Engineer: A phenylalanine on one of the target's helices meets several residues of the starting nanobody. The target is a polymerase beta nucleotidyltransferase domain-containing protein from Runella.

Target sequence: MVSSFAFFDEIKNYLRQQRVTKAALFGSFARGEQHEFSDIDLAIEKEGMTFFELLQMEEDLEKLTQRKIDIVEFSAIKPSIRPYIIKDLIRLV

Starting nanobody: DVQLQASGGGSVQAGGSLRLSCVASQNLDDGWYLGWYRQVPGSQRERVALIRGSNTAYAGSVEGRFTISRDNAKNSIYLQMNNLKPEDSAVYYCRARFLSAYWGQGTQVTVSS

This is the structural model for those sequences.
């Protein structure tokens, strides 16, 4: 259950402001296995997103959440591993 | 599951060059976020250089002096460090991440004036 973390609303608002079209949590937060120091793992989709823009988003979200943010693009996830992460996704946008 | 072995550190005089290498235990495709970080005692690790596919990004303090590259045939990531300065002295770590993140053991770089 990820609803207990107030910063998820801030993440949703930030991603919408950045015109992200699709975003989901995965990893420990999606599975409810997070700890005090767990990283936040996000998969996102945004048309025309650059490597520099992705890095800027990570930095901005790290300031908002005070946690390390690891962003991957949905398009970069290989079809062979996609089923393993899709089963645990929690949609944010 | 990915093991990273960093090497190539050492001592050089200011203005010198070093090349760091990091060998991965498996092939890392163009989707992986690969990079070099550094840490001085008493500070947090900082990003130095990142590469994903053909895209690169550098910390402002090293831009123009450092070059990150990769060799997929050797499962290796490199950091070419030119015009080294004493403030570049640190332990350098390679990192590879996609769904999970993996760190290499550090390699010491010492630059004397």
């Amino acid at each position: 259950m990820v609803s207990s973390f107030a910063f998820f609303d801030e993440i949703k608002n930030y991603l919408r402001q950045q015109r992200v079209t699709k975003a989901a949590l995965f990893g420990s937060f999606a599975r409810g296995e997070q700890h005090e120091f767990s990283d936040i793992d996000l998969a996102i989709e945004k048309e025309g997103m650059t490597f520099f823009e992705l890095l800027q988003m990570e930095e901005d979200l790290e300031k908002l959440t005070q946690r390390k943010i690891d962003i991957v693009e949905f398009s970069a996830i290989k079809p062979s591993i996609r089923p393993y992460i899709i089963k645990d996704l929690i949609r944010l946008v | 599951d990915v093991q990273l072995q960093a090497s190539g550190g050492g001592s050089v005089q200011a203005g010198g060059s070093l090349r760091l290498s990091c060998v991965a235990s498996q092939n890392l495709d163009d989707g992986w976020y690969l990079g070099w970080y550094r840490q001085v005692p008493g500070s947090q690790r900082e990003r130095v250089a990142l590469i994903r596919g053909s895209n690169t990004a550098y910390a402002g303090s090293v831009e123009g002096r450092f070059t990150i590259s990769r060799d997929n045939a050797k499962n290796s990531i490199y950091l070419q460090m030119n015009n080294l300065k004493p403030e570049d002295s640190a332990v350098y770590y390679c990192r590879a991440r996609f769904l999970s993140a993996y760190w290499g053991q550090g390699t010491q770089v010492t630059v004397s004036s």

Analyst: That is the target's F51, numbering each chain sequentially rather than by an antibody scheme. Every structure and binding effect here is computed, not measured. Each round is compared with the parent sequence, the best design so far.

Engineer: The binder's N55, in CDR2, rests against the target's F51. Does N55→D weaken the hold?

Analyst: No, the predicted hold becomes firmer, and D55 enters the parent sequence. It still rests on F51, while the binder's F98 loses contact with the target's V72. These contacts do not explain the gain.

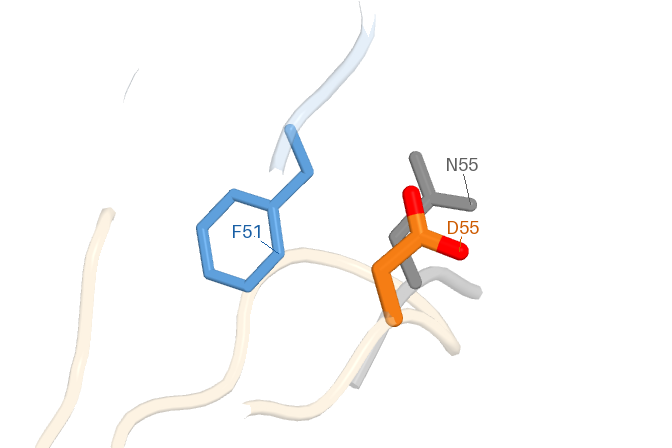
N55→D beside F51, with the old side chain gray, the new one orange and target residues blue. Here and below, any dashes link polar atoms that lie close in one sampled model; the text follows the consensus of the predictions, so the two can differ.

Engineer: In CDR1, the binder's D29 forms a salt bridge with the target's K78. Is D29→K worth synthesizing for tighter binding?

Analyst: Probably not; predicted binding is about the same, and D29 stays. The lysine puts like charges close together, so tolerating it suggests that this bridge contributes little.

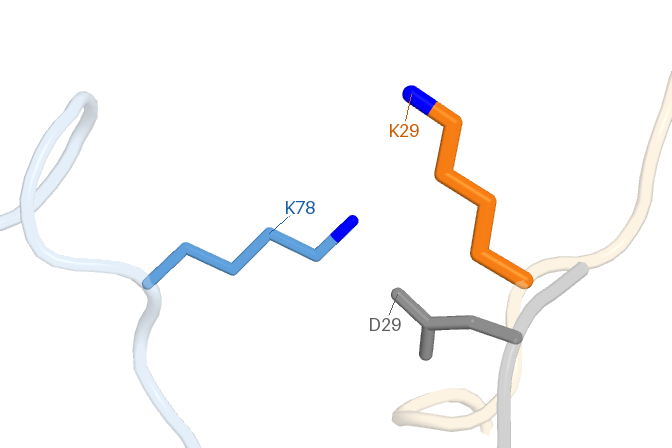
D29→K beside the target's K78.

Engineer: The binder's F98, in CDR3, lies against the target's A76 and I81. Is binding preserved, improved or reduced after F98→Y?

Analyst: Improved, in the prediction, so Y98 is carried forward. It keeps the I81 contact and hydrogen-bonds to the target backbone at A76 and K78. The added hydroxyl probably anchors the ring.

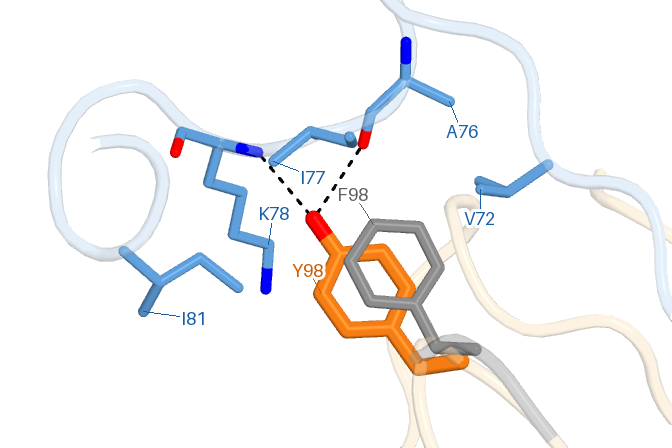
F98→Y among the target's V72, A76, I77, K78 and I81.

Engineer: In CDR3, R97 forms salt bridges with the target's E58 and D70, leans on D70 and hydrogen-bonds to the I71 backbone. The binder's A101 only grazes D70. How do R97→M and A101→R together rate for affinity?

Analyst: Negative, most likely; the pair is predicted to bind worse and is dropped. M97 keeps only the packing on D70, while R101 bridges to the target's D39, D41 and D70. The binder's Y33 and L99 also gain contacts. The new bridges may not make up for those of R97, though neither replacement is isolated.

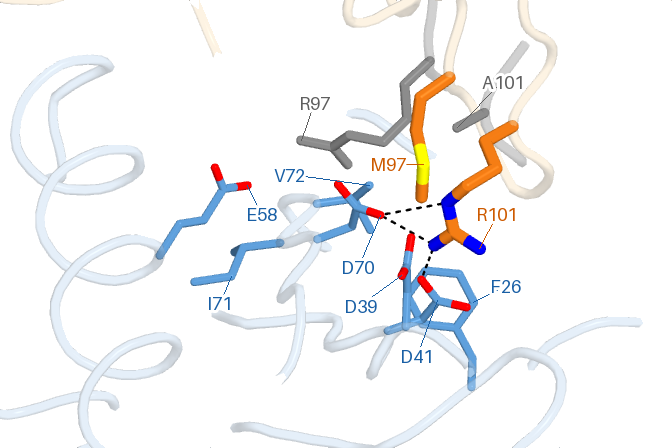
R97→M and A101→R near the target's D39, D41, E58, D70 and I71.

Engineer: The binder's T56, in CDR2, just brushes the target's F51 and F52. Is T56→I favourable?

Analyst: Neutral in the prediction, so the parent sequence stands. I56 is equally peripheral, probably too far out to bury much surface. The binder's R47 loses its bridge to the target's E62, and its L50 loses contact with F51, without evident cost.

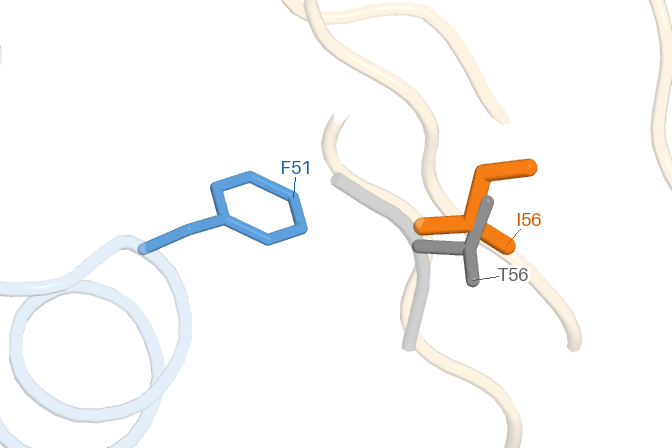
T56→I near the target's F51.

Engineer: The binder's R95, in CDR3, pairs with the target's D70 but sits near the like-charged K68. Does R95→N weaken the hold?

Analyst: Yes, the predicted hold is greatly reduced, and R95 stays. No reliable bound arrangement emerges, so there are no new contacts to describe. The D70 bridge presumably matters more than relieving any repulsion from K68.

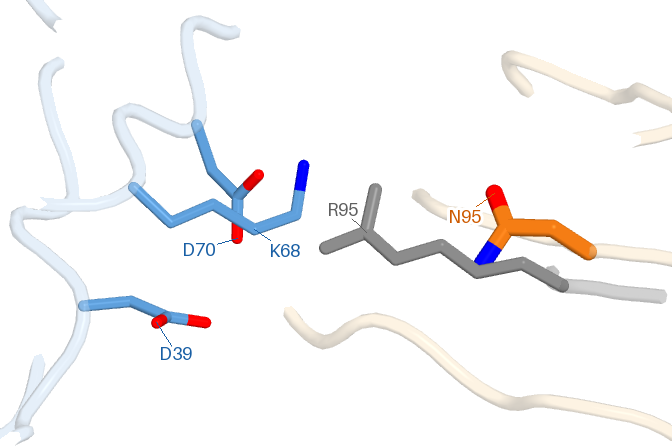
R95→N near the target's D39, K68 and D70.

Engineer: Back to the binder's R97, which ties together the target's E58, D70 and I71 backbone. Is R97→N worth synthesizing?

Analyst: No, it is predicted to bind far worse, with no dependable placement on the target. Asparagine is polar, but probably lacks the reach and charge to join both acids. R97 remains.

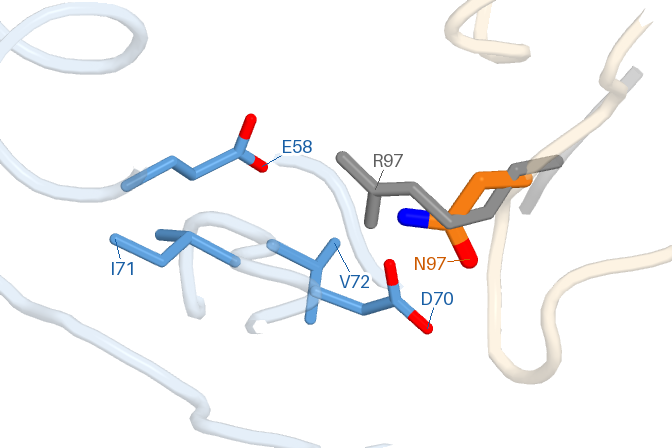
R97→N near the target's E58, D70, I71 and V72.

Engineer: The binder's R52, in CDR2, lies on the target's F51 and bridges to E73, while R97 pairs with E58 and D70. Is binding preserved, improved or reduced after R52→P with R97→M?

Analyst: Sharply reduced, by prediction, and both are discarded. The complex cannot be modelled with confidence. Two positive charges go at once, and proline may distort the loop, but the blame cannot be divided.

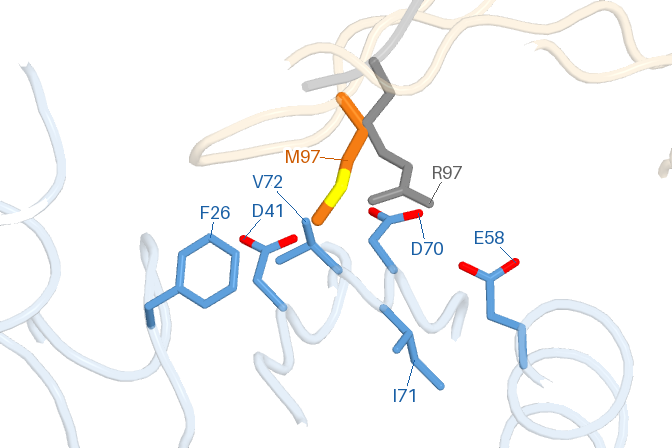
R97→M near the target's D41, E58, D70 and I71.

Engineer: The binder's T56 is still at the fringe of the target's F51 and F52. Rate T56→E for affinity.

Analyst: Null, most likely, so T56 stays. Glutamate also makes only glancing contact in the model. With isoleucine equally neutral, this position seems indifferent to side-chain chemistry.

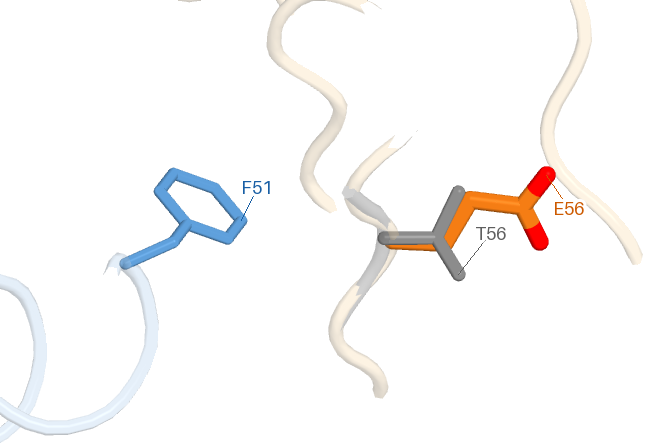
T56→E near the target's F51.

Engineer: The binder's Y98 touches the target's I81 and hydrogen-bonds to the backbone of A76 and K78. Is Y98→L favourable?

Analyst: No, it is predicted to be unfavourable, and Y98 is retained. Leucine touches A76 but loses I81 and both hydrogen bonds. With tyrosine ahead of both phenylalanine and leucine, this spot appears to reward a long ring with a polar tip.

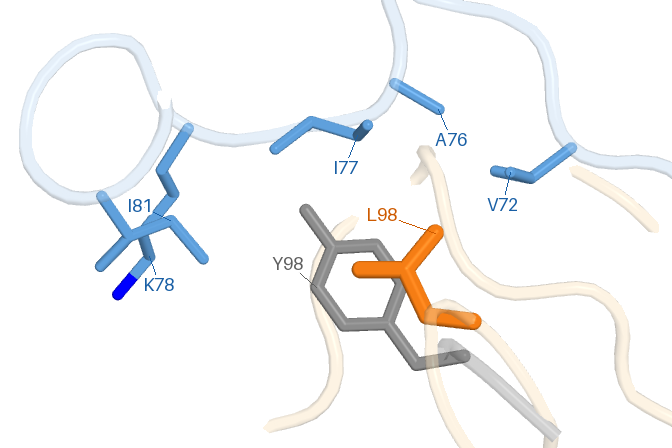
Y98→L among the target's V72, A76, I77, K78 and I81.

Engineer: The binder's L99, in CDR3, nestles against the target's F26, I81 and I85. Does L99→G weaken the hold?

Analyst: Yes, drastically in the prediction, so L99 stays. No trustworthy binding pose is found. Glycine probably leaves that hydrophobic patch uncovered and may also loosen the loop.

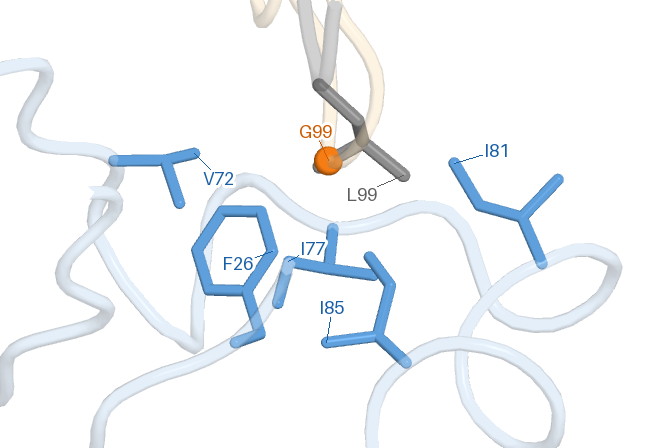
L99→G near the target's F26, V72, I77, I81 and I85.

Engineer: The binder's D29 pairs with the target's K78, and its R95 pairs with D70, close to K68. Is D29→T with R95→F worth synthesizing?

Analyst: No, predicted binding is far worse, the pose is uncertain, and neither is kept. Losing R95 is the likelier cause, since position 29 tolerates lysine while R95→N alone is very damaging, but this round does not separate them.

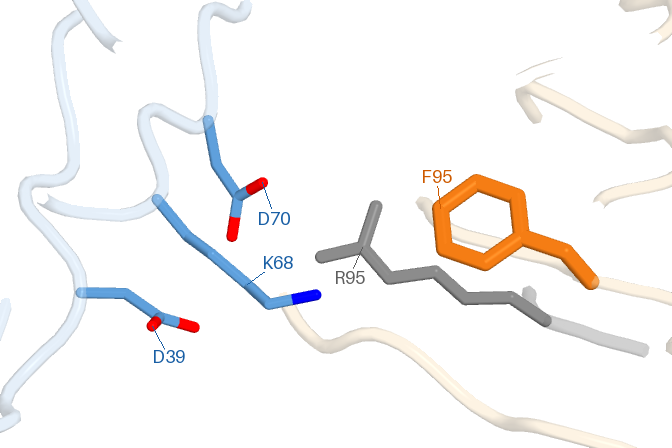
R95→F near the target's D39, K68 and D70.

Engineer: The binder's D55 rests on the target's F51. Is binding preserved, improved or reduced after D55→L?

Analyst: Preserved, as modelled, and D55 stays. Leucine also lies on F51, while the binder's R47 lets go of E62 and its L50 of F51. Since leucine matches aspartate, negative charge seems unnecessary here, and why asparagine trails remains unclear.

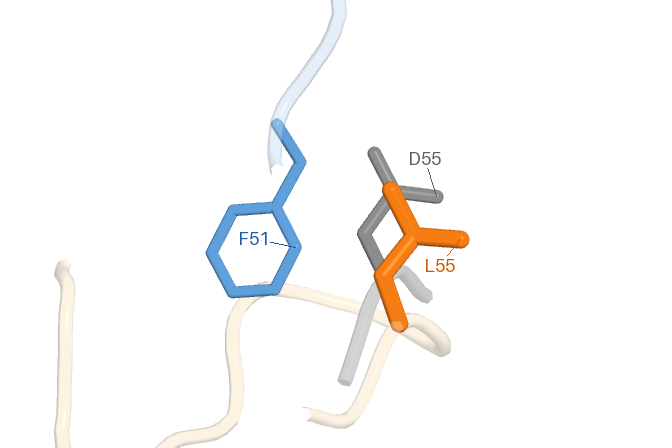
D55→L beside the target's F51.

Engineer: The binder's L50, in CDR2, contacts the target's F51 and L55. Rate L50→R for affinity.

Analyst: Negative, most likely; predicted binding is worse, so L50 remains. Arginine keeps both contacts and adds a bridge to the target's E58, and the binder's Y33 gains a hydrogen bond to the E73 backbone. Placing a charge on this hydrophobic surface may cost more than those bonds return, especially as the binder's R47 and R97 already engage E58.

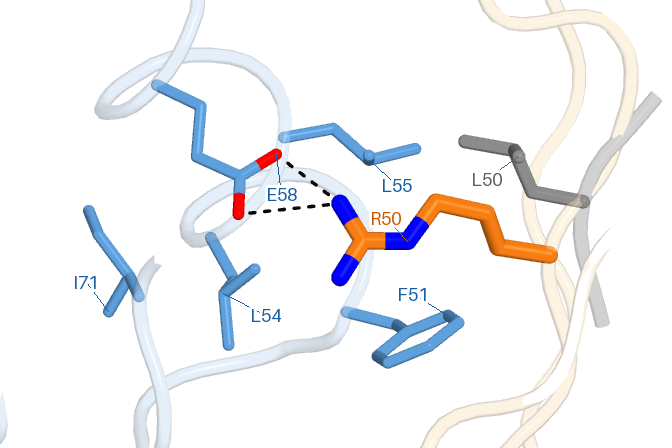
L50→R near the target's F51, L54, L55, E58 and I71.

Engineer: The binder's Y33, in CDR1, sits against the target's F51, L54 and V72. Is Y33→I favourable?

Analyst: Yes, strongly favourable in the prediction, and I33 joins the parent sequence. It touches only F51, but the binder's Y98 now packs against the target's A76, and its L99 against V72. The smaller side chain may give CDR3 room to settle.

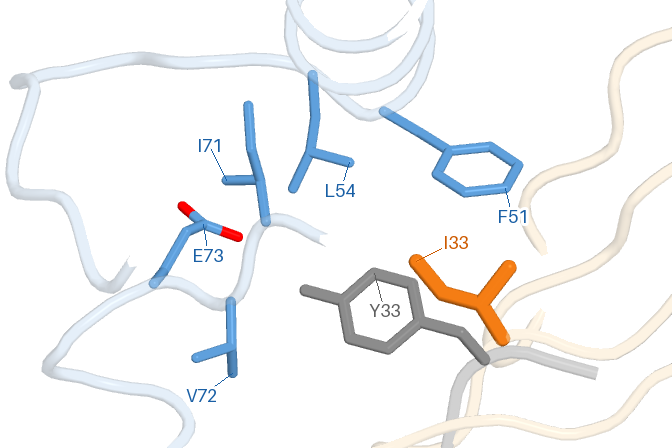
Y33→I near the target's F51, L54, I71, V72 and E73.

Engineer: The binder's G31, in CDR1, has no lasting contact with the target, and T56 skims F51 and F52. Do G31→V and T56→I together weaken the hold?

Analyst: No, the predicted hold becomes firmer, and both are kept. V31 leans on the target's K78, while I56 stays marginal. The binder's R47, Y98 and W103 gain packing on the target's L55, V72 and K68, respectively. T56→I is neutral on an earlier parent sequence, which hints at valine, but G31→V is never tried alone.

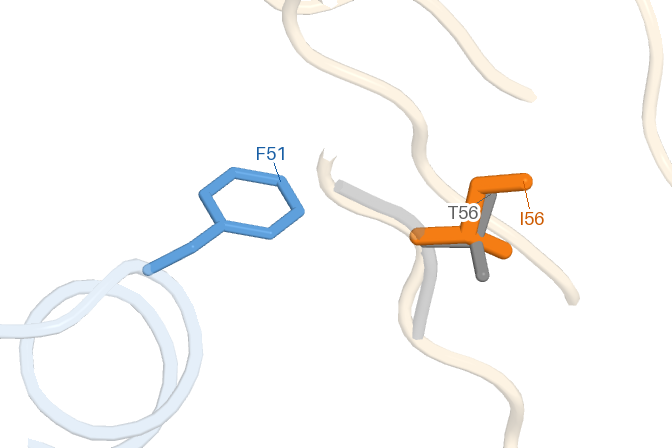
T56→I near the target's F51.

Engineer: Which design comes out best overall?

Analyst: That one, carrying G31→V, Y33→I, N55→D, T56→I and F98→Y. It is predicted to bind far better than the starting nanobody, with a confidently modelled interface.

Final sequence: DVQLQASGGGSVQAGGSLRLSCVASQNLDDVWILGWYRQVPGSQRERVALIRGSDIAYAGSVEGRFTISRDNAKNSIYLQMNNLKPEDSAVYYCRARYLSAYWGQGTQVTVSS

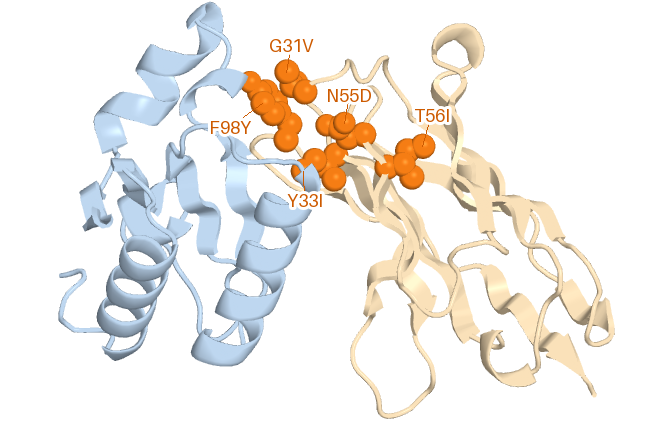
The final complex, with the target pale blue, the binder pale orange and side chains that differ from the start as orange spheres.

Engineer: What does this target want from a binder?

Analyst: The predictions favor arginines at binder positions 95 and 97, both reaching the target's D70, with R97 also engaging E58 and the I71 backbone. They favor leucine at 99 on the hydrophobic patch of F26, V72, I81 and I85, and tyrosine at 98 to bond with the backbone of A76 and K78.

Around the target's F51, they prefer isoleucine to tyrosine at binder position 33 and leucine to arginine at 50. Valine at 31 may help, and R52 is prudent to keep, though neither is changed alone. Positions 29 and 56 look tolerant, and 55 accepts aspartate or leucine. The predictions argue against removing either CDR3 arginine, trimming the side chains at 98 or 99, or assuming that extra salt bridges make a better design.